The target was single-strand DNA-binding protein from Pseudobutyrivibrio.

Target sequence: MLNEFRFLGRLAGDPVIAEKYTRFPLAVKQDKRGDVEVETDFFNMTCFGNTKKVVDEYLSEGKGKLVLVSGGVRNNTYEKDGEKKYEISFIVDRIDFCEKA

Starting nanobody, numbered sequentially along the chain: QVQLVESGGGLVQAGGSLRLSCAASGFTFTILEATWYRQAPGKEREWVAAIDFYGGETHYADSVKGRFTISRDNAKNTVYLQMNSLKPEDTAVYYCNVRILTEGFDFERYWGQGTQVTVSA

In silico complex, binder last:
Amino acid sequence: MLNEFRFLGRLAGDPVIAEKYTRFPLAVKQDKRGDVEVETDFFNMTCFGNTKKVVDEYLSEGKGKLVLVSGGVRNNTYEKDGEKKYEISFIVDRIDFCEKA
Amino acid sequence: QVQLVESGGGLVQAGGSLRLSCAASGFTFTILEATWYRQAPGKEREWVAAIDFYGGETHYADSVKGRFTISRDNAKNTVYLQMNSLKPEDTAVYYCNVRILTEGFDFERYWGQGTQVTVSA
Repeated sequence: MLNEFRFLGRLAGDPVIAEKYTRFPLAVKQDKRGDVEVETDFFNMTCFGNTKKVVDEYLSEGKGKLVLVSGGVRNNTYEKDGEKKYEISFIVDRIDFCEKA
Repeated sequence: QVQLVESGGGLVQAGGSLRLSCAASGFTFTILEATWYRQAPGKEREWVAAIDFYGGETHYADSVKGRFTISRDNAKNTVYLQMNSLKPEDTAVYYCNVRILTEGFDFERYWGQGTQVTVSA
């Protein structure tokens, strides 16, 4: 079954690096709609294995850098303080750097 | 946890100036973006000005363009709205809205309580 996302966006902050995973906030700008306010969507990107290594090496101070991120989307259920939580996870498979001169 | 403290409102004559401040305090966090809104009596809340998280790109409603300037000081976690050439039509309660990134990696949105701006003829 097809399950993929692709975002063009800028890191909204530096990655948070843990032993087994790395997460970074990605800002994806919405298209303008008339004269109304422009909103940015923010998504948490989660990296394991080889993509974690790439992010740790090249994006550790990557706030503001423009990247093309693709991967798969997962439903995630977990407990926090005895309460069940439900979230959507964006698991990164590929990062392309879109740096401009 | 996060508190927004708005200040700088008040009574001013037409043609005058005011500078609104929206100071964010609390645990460690990053201000991602900020927006000023206003609401006059009997009217819907309207968007006024916005500043993005990176590079400081600013946007303005047509009714305030050229007169109002949004800015921010990340070191003080404070957002400003400089209002020049004020008109009676600018009379409203002004609200600061900020989007933050917490240490828990949550994207949260906070509203200030509002500050009254009254512009007399």

All structures and binding effects described here were computed, and none were measured.

## Mutant 1: positions 54, 105 and 107

The binder received Y to F at position 54 in CDR2, with F to R at position 105 and F to M at position 107 in CDR3. The starting nanobody had no reliable placement on the target, so the old residues had no assignable contacts. Predicted binding was essentially unchanged. The mutant's placement was also uncertain, and the starting design was kept.

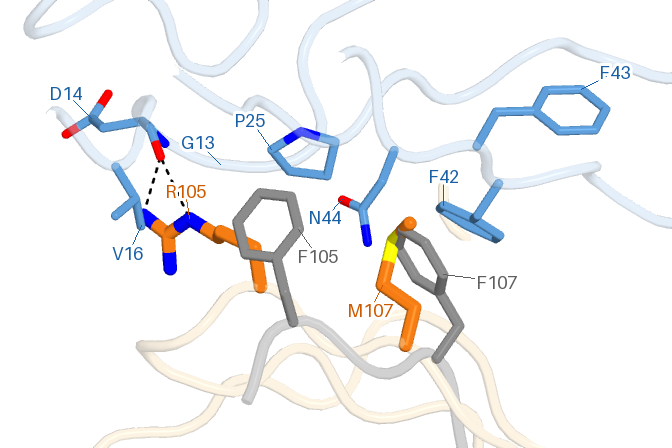
F to R at position 105 and F to M at position 107, with old side chains gray, new ones orange, and target residues including P25, F42 and N44 blue. Dashes in these pictures mark polar contacts in a single prediction; the discussion ignores those that don't recur across predictions.

## Mutant 2: positions 30, 102 and 105

Again without known contacts to start from, T to S at position 30 in CDR1 was combined with T to S at position 102 and F to W at position 105 in CDR3. Predicted affinity rose sharply, and this became the best design so far.

The binder now had a defined pose. Its W105 lay against target V16, R23, F24, P25 and N44, with a backbone hydrogen bond to N44. Binder S30 hydrogen-bonded to target K63, while S102 made no lasting contact. The broad indole plausibly anchored CDR3 on the target's strands, but none of these mutations was tested alone.

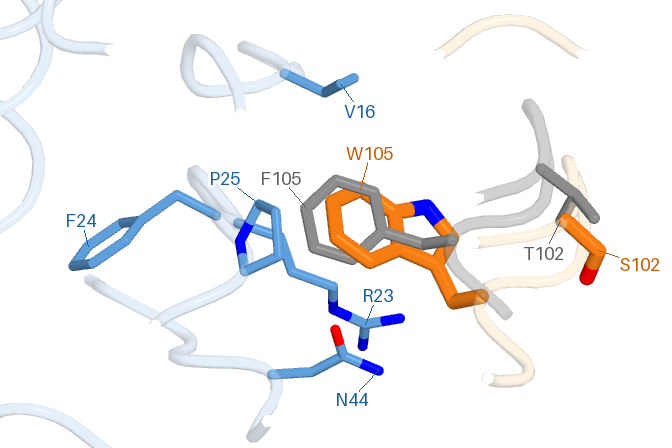
F to W at position 105 and T to S at position 102, with target V16, R23, F24, P25 and N44.

## Mutant 3: positions 33, 53 and 57

This mutant carried E to H at position 33 in CDR1, plus F to M at position 53 and E to D at position 57 in CDR2. Binder E33 had touched target F42, F53 had covered target R10, L11, A12, A27 and F42, and E57 had formed a salt bridge with target K29. The modelled interaction got much weaker, and the pose became uncertain. Losing the aromatic ring or shortening the acid's reach could have contributed, as could the histidine.

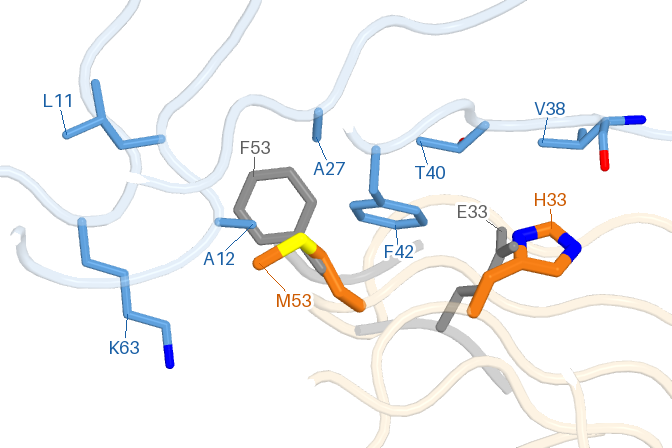
F to M at position 53 and E to H at position 33, with target residues including A12, A27 and F42.

## Mutant 4: position 29

F to W at position 29 enlarged a CDR1 residue that rested on target G13. The mutant came out far behind in the prediction and could not be placed reliably. The indole may have been too bulky so near the target's backbone.

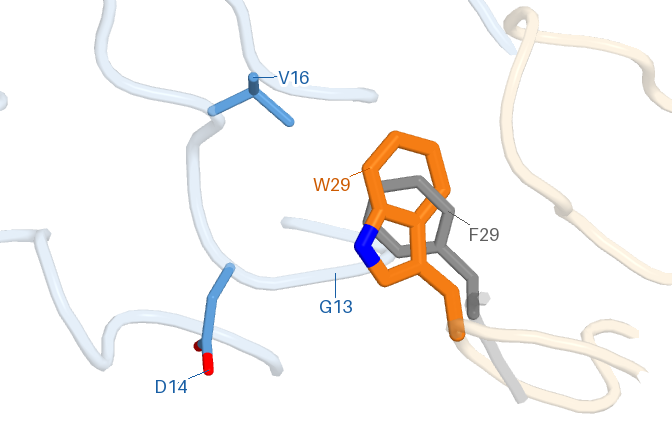
F to W at position 29, with target G13, D14 and V16.

## Mutant 5: position 52

D to L at position 52 replaced a CDR2 acid that only grazed target K29. Predicted binding was stronger, and the mutation was carried forward.

The leucine also just grazed K29, but its neighbours changed partners. Binder Y54 gained contacts with target A12, F42 and K63, while binder F53 left target A12 and A27. The benefit may therefore have been indirect, with CDR2 settling differently around a nonpolar residue.

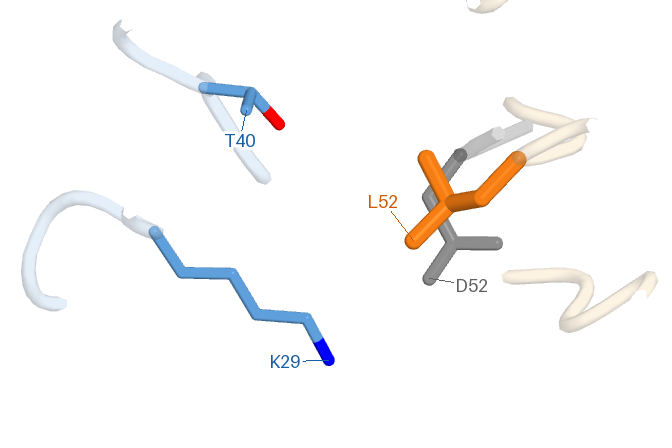
D to L at position 52, with target K29 and T40.

## Mutant 6: methionine at 107

F to M at position 107 altered a CDR3 residue seated against target P25, F42, F43 and N44, all in strands. Predicted affinity fell steeply, and no dependable pose remained. A flexible chain probably could not replace the flat ring. Mutant 1 had included this mutation without an overall penalty, but there had been no defined interface to lose.

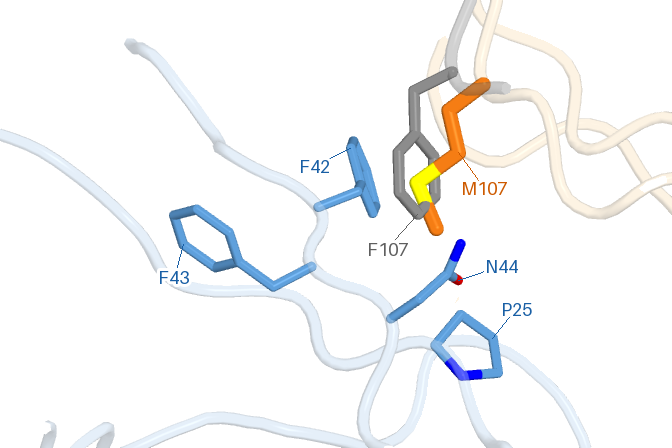
F to M at position 107, with target P25, F42, F43 and N44.

## Mutant 7: serine at 107

F to S at position 107 put a small polar group where the ring had covered that same patch. Predicted binding was far weaker, with no settled placement. Serine presumably left the nonpolar surface of target P25 and F42 uncovered.

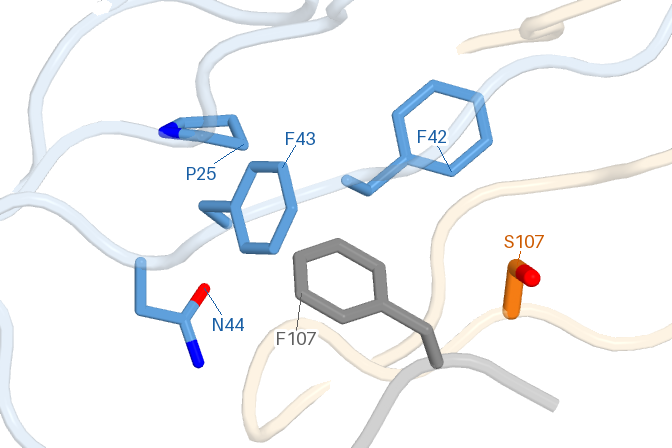
F to S at position 107, with target P25, F42, F43 and N44.

## Mutant 8: isoleucine at 107

F to I at position 107 exchanged the ring on those strands for a branched hydrocarbon. This came out well behind the best design so far in the prediction. Binder I107 touched only target F42, suggesting that hydrophobicity was insufficient without the ring's reach and shape.

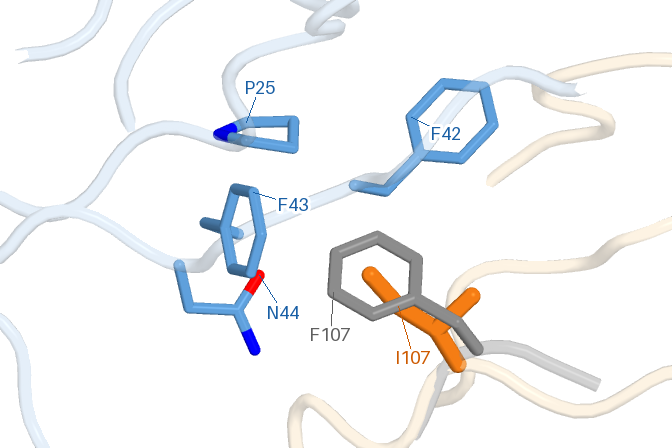
F to I at position 107, with target P25, F42, F43 and N44.

## Mutant 9: position 53

F to Q at position 53 changed a CDR2 residue that by now only brushed target K63. The modelled interaction got much weaker, and the pose was no longer reliable. So slight a contact did not explain the loss, though the ring may have supported the loop's shape.

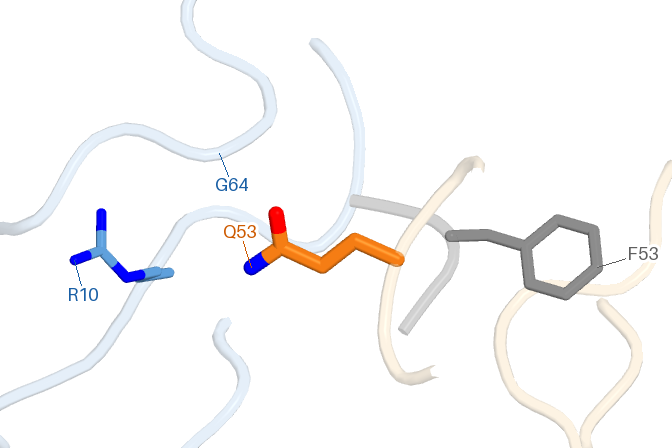
F to Q at position 53, with the mutant laid onto the earlier design's pose beside target R10 and G64.

## Mutant 10: position 55

G to A at position 55 added a methyl group to a CDR2 residue with no persistent target contact. Predicted affinity rose, making this the best design so far. Binder A55 lightly touched target R10, and binder E33 lost its packing against target F42. These changes hardly accounted for the gain; alanine may have helped by stiffening the loop.

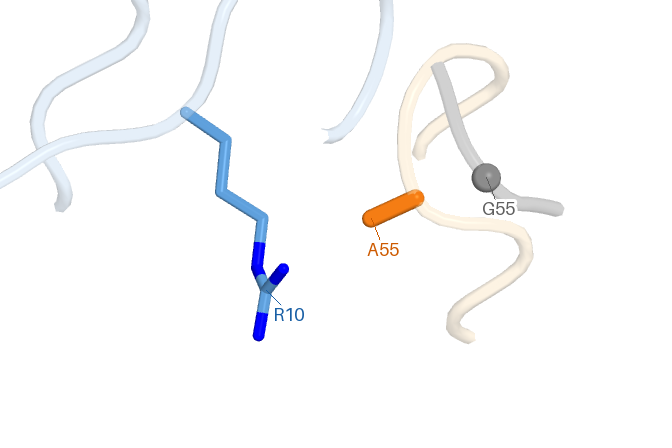
G to A at position 55, with target R10.

## Mutant 11: position 109

R to Q at position 109 removed a charge from a CDR3 residue that did not consistently reach the target. Predicted binding stayed about level, and arginine was retained. Glutamine made no lasting contact either, as might be expected outside the interface.

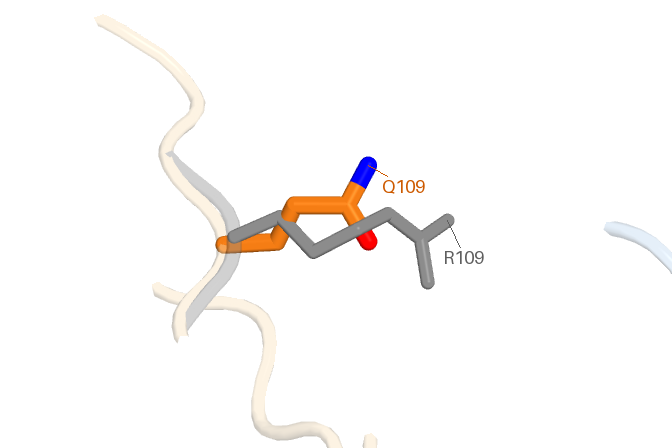
R to Q at position 109, with no target residue near enough to draw.

## Mutant 12: positions 32, 55 and 107

Each CDR received a larger residue: L to F at position 32, A to W at position 55 and F to W at position 107. Binder L32 had contacted target A12 and F42, A55 had skimmed target R10, and F107 had occupied its strand patch. Predicted affinity fell a long way.

Binder W55 reached target G9, R10, K29 and L66, and F32 met target T40 and F42. Binder E33 and L52 also gained contacts. However, W107 kept only target F42, and W105 lost both its packing and its hydrogen bond with target N44. The combined bulk seemed to displace CDR3, at a cost the new contacts did not repay.

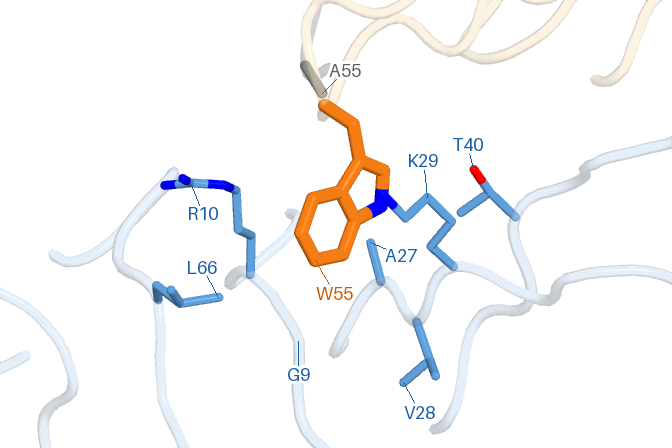
A to W at position 55, with the old binder laid onto the new pose beside target residues including G9, R10, K29 and L66.

## Mutant 13: leucine at 107

F to L at position 107 replaced the ring lying across target P25, F42, F43 and N44. Predicted binding was much weaker. Leucine retained only target F42. Binder Y54 traded target K63 for T40, and binder R109 formed a salt bridge with target E39, suggesting that the binder shifted once the ring was gone.

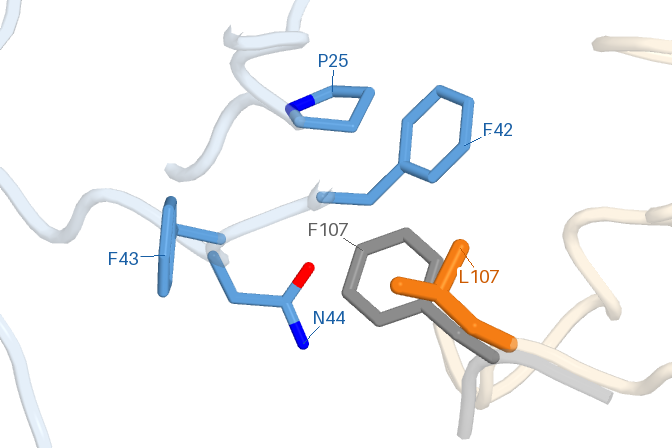
F to L at position 107, with target P25, F42, F43 and N44.

## Mutant 14: positions 52, 59 and 107

L to Q at position 52 and H to M at position 59, both in CDR2, accompanied F to I at position 107. Binder L52 had grazed target K29 and T40, H59 had leaned on target V38, and F107 had covered the strands. In the prediction, the combination came out far behind.

Q52 kept the light contacts, M59 only brushed target K29, and I107 held just target F42. Binder W47 lost target V36, while binder R99 and R109 gained salt bridges to target E39. Given mutant 8, the isoleucine could have sufficed for the loss.

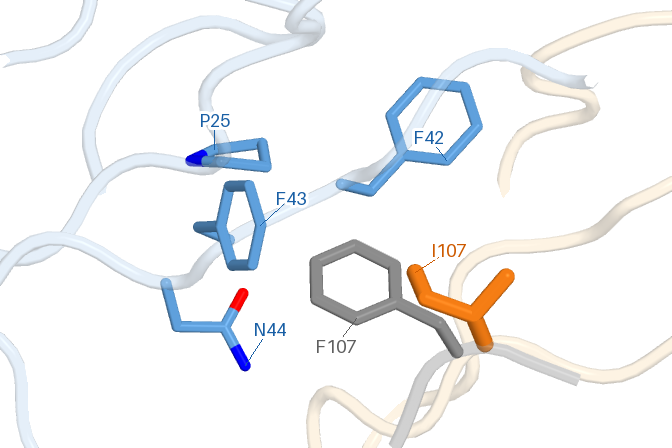
F to I at position 107, with target P25, F42, F43 and N44.

## Mutant 15: position 54

Y to I at position 54 changed the CDR2 residue nestled among target R10, A12, A27, F42 and K63. The modelled interaction got far weaker, leaving no trustworthy pose. A short, branched side chain probably could not span the surface that tyrosine had covered.

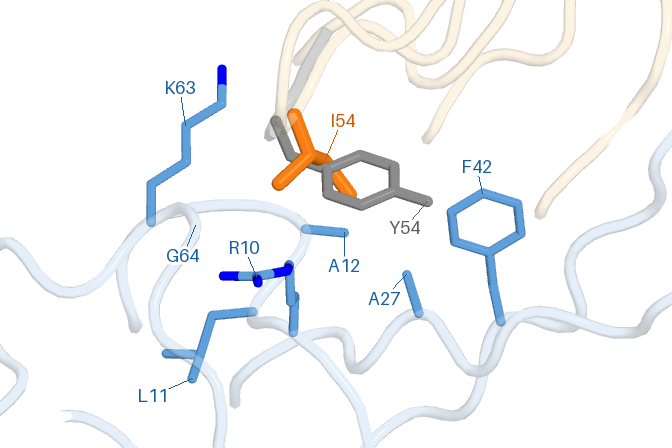
Y to I at position 54, with target residues including R10, A12, A27, F42 and K63.

## Mutant 16: positions 32, 54 and 99

L to E at position 32 and Y to I at position 54 were joined by R to M at position 99 in CDR3. All the old residues had touched target F42, and binder R99 had also hydrogen-bonded to the backbone of target T40. Predicted affinity fell heavily, and the placement became doubtful. The isoleucine had already been costly alone; a charge beside nonpolar surface and the loss of a hydrogen-bond donor may have added to that.

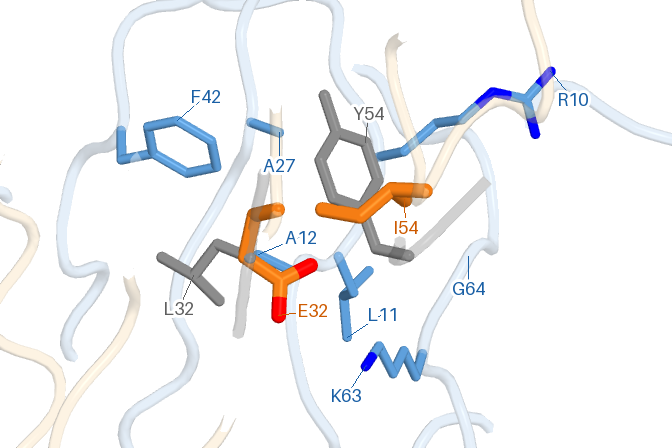
Y to I at position 54 and L to E at position 32, with target residues including A12, A27 and F42.

## Mutant 17: positions 54, 99 and 107

Y to Q at position 54, R to N at position 99 and F to I at position 107 each replaced a binder residue bordering target F42. Predicted binding was far weaker, and no clear pose emerged. The packing around F42 had probably come apart, although the individual effects could not be separated.

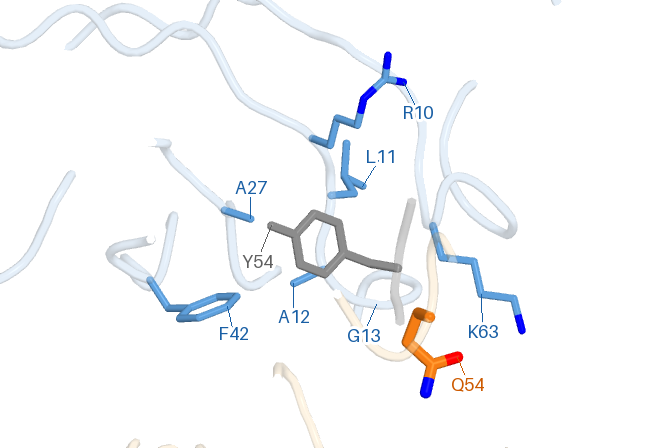
Y to Q at position 54, with target residues including R10, A12, F42 and K63.

## Mutant 18: isoleucine at 107 with A55

F to I at position 107 was tried alone again, now with binder A55 present and the ring still on target P25, F42, F43 and N44. The mutant came out far behind in the prediction. I107 reached only target F42, binder W105 lost target R23 and F24, and binder Y54 moved from target K63 to T40. The phenylalanine apparently helped to position the other aromatic residues.

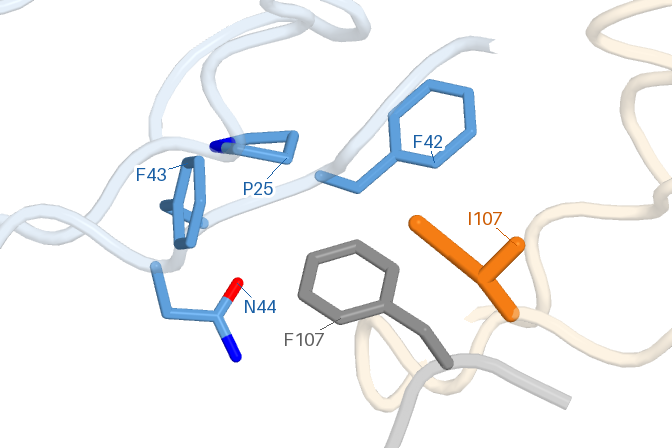
F to I at position 107, with target P25, F42, F43 and N44.

## What the predictions favored

The best design overall was mutant 10, with a confidently modelled interface and much stronger predicted binding than the start. It carried T to S at positions 30 and 102, D to L at position 52, G to A at position 55 and F to W at position 105.

Final sequence: QVQLVESGGGLVQAGGSLRLSCAASGFTFSILEATWYRQAPGKEREWVAAILFYAGETHYADSVKGRFTISRDNAKNTVYLQMNSLKPEDTAVYYCNVRILSEGWDFERYWGQGTQVTVSA

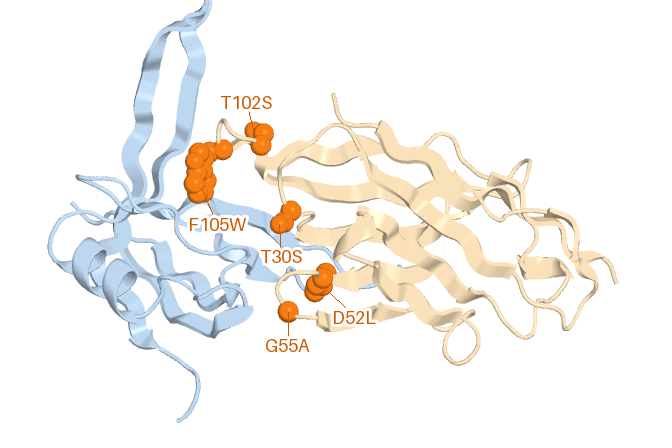
The whole final complex, with the target pale blue, the binder pale orange and side chains that differ from the start as orange spheres.

The predictions favored aromatic side chains spread across the target's strands around P25 and F42. In the binder, these were tryptophan at 105, with its backbone bonded to target N44, phenylalanine at 107, and tyrosine at 54. The evidence was firmest at 107, where methionine, serine, isoleucine and leucine each greatly weakened predicted binding. W105 was never tested in isolation.

Around this core, nonpolar binder L32 met target A12 and F42, L101 met target P25, and the rings of framework W47 and CDR2 H59 lay along the target's V36 to V38 loop. Binder E33 and R99 hydrogen-bonded to target T40, and E57 paired with target K29, though none of these supporting residues was mutated alone. Within CDR2, the predictions preferred leucine at 52, phenylalanine at 53 and alanine at 55, despite little direct contact.

They disfavored removing the rings at binder positions 53, 54 or 107, enlarging binder F29 to tryptophan, and adding bulk to all the CDRs at once. New salt bridges to target E39 did not restore predicted binding once the aromatic packing was lost.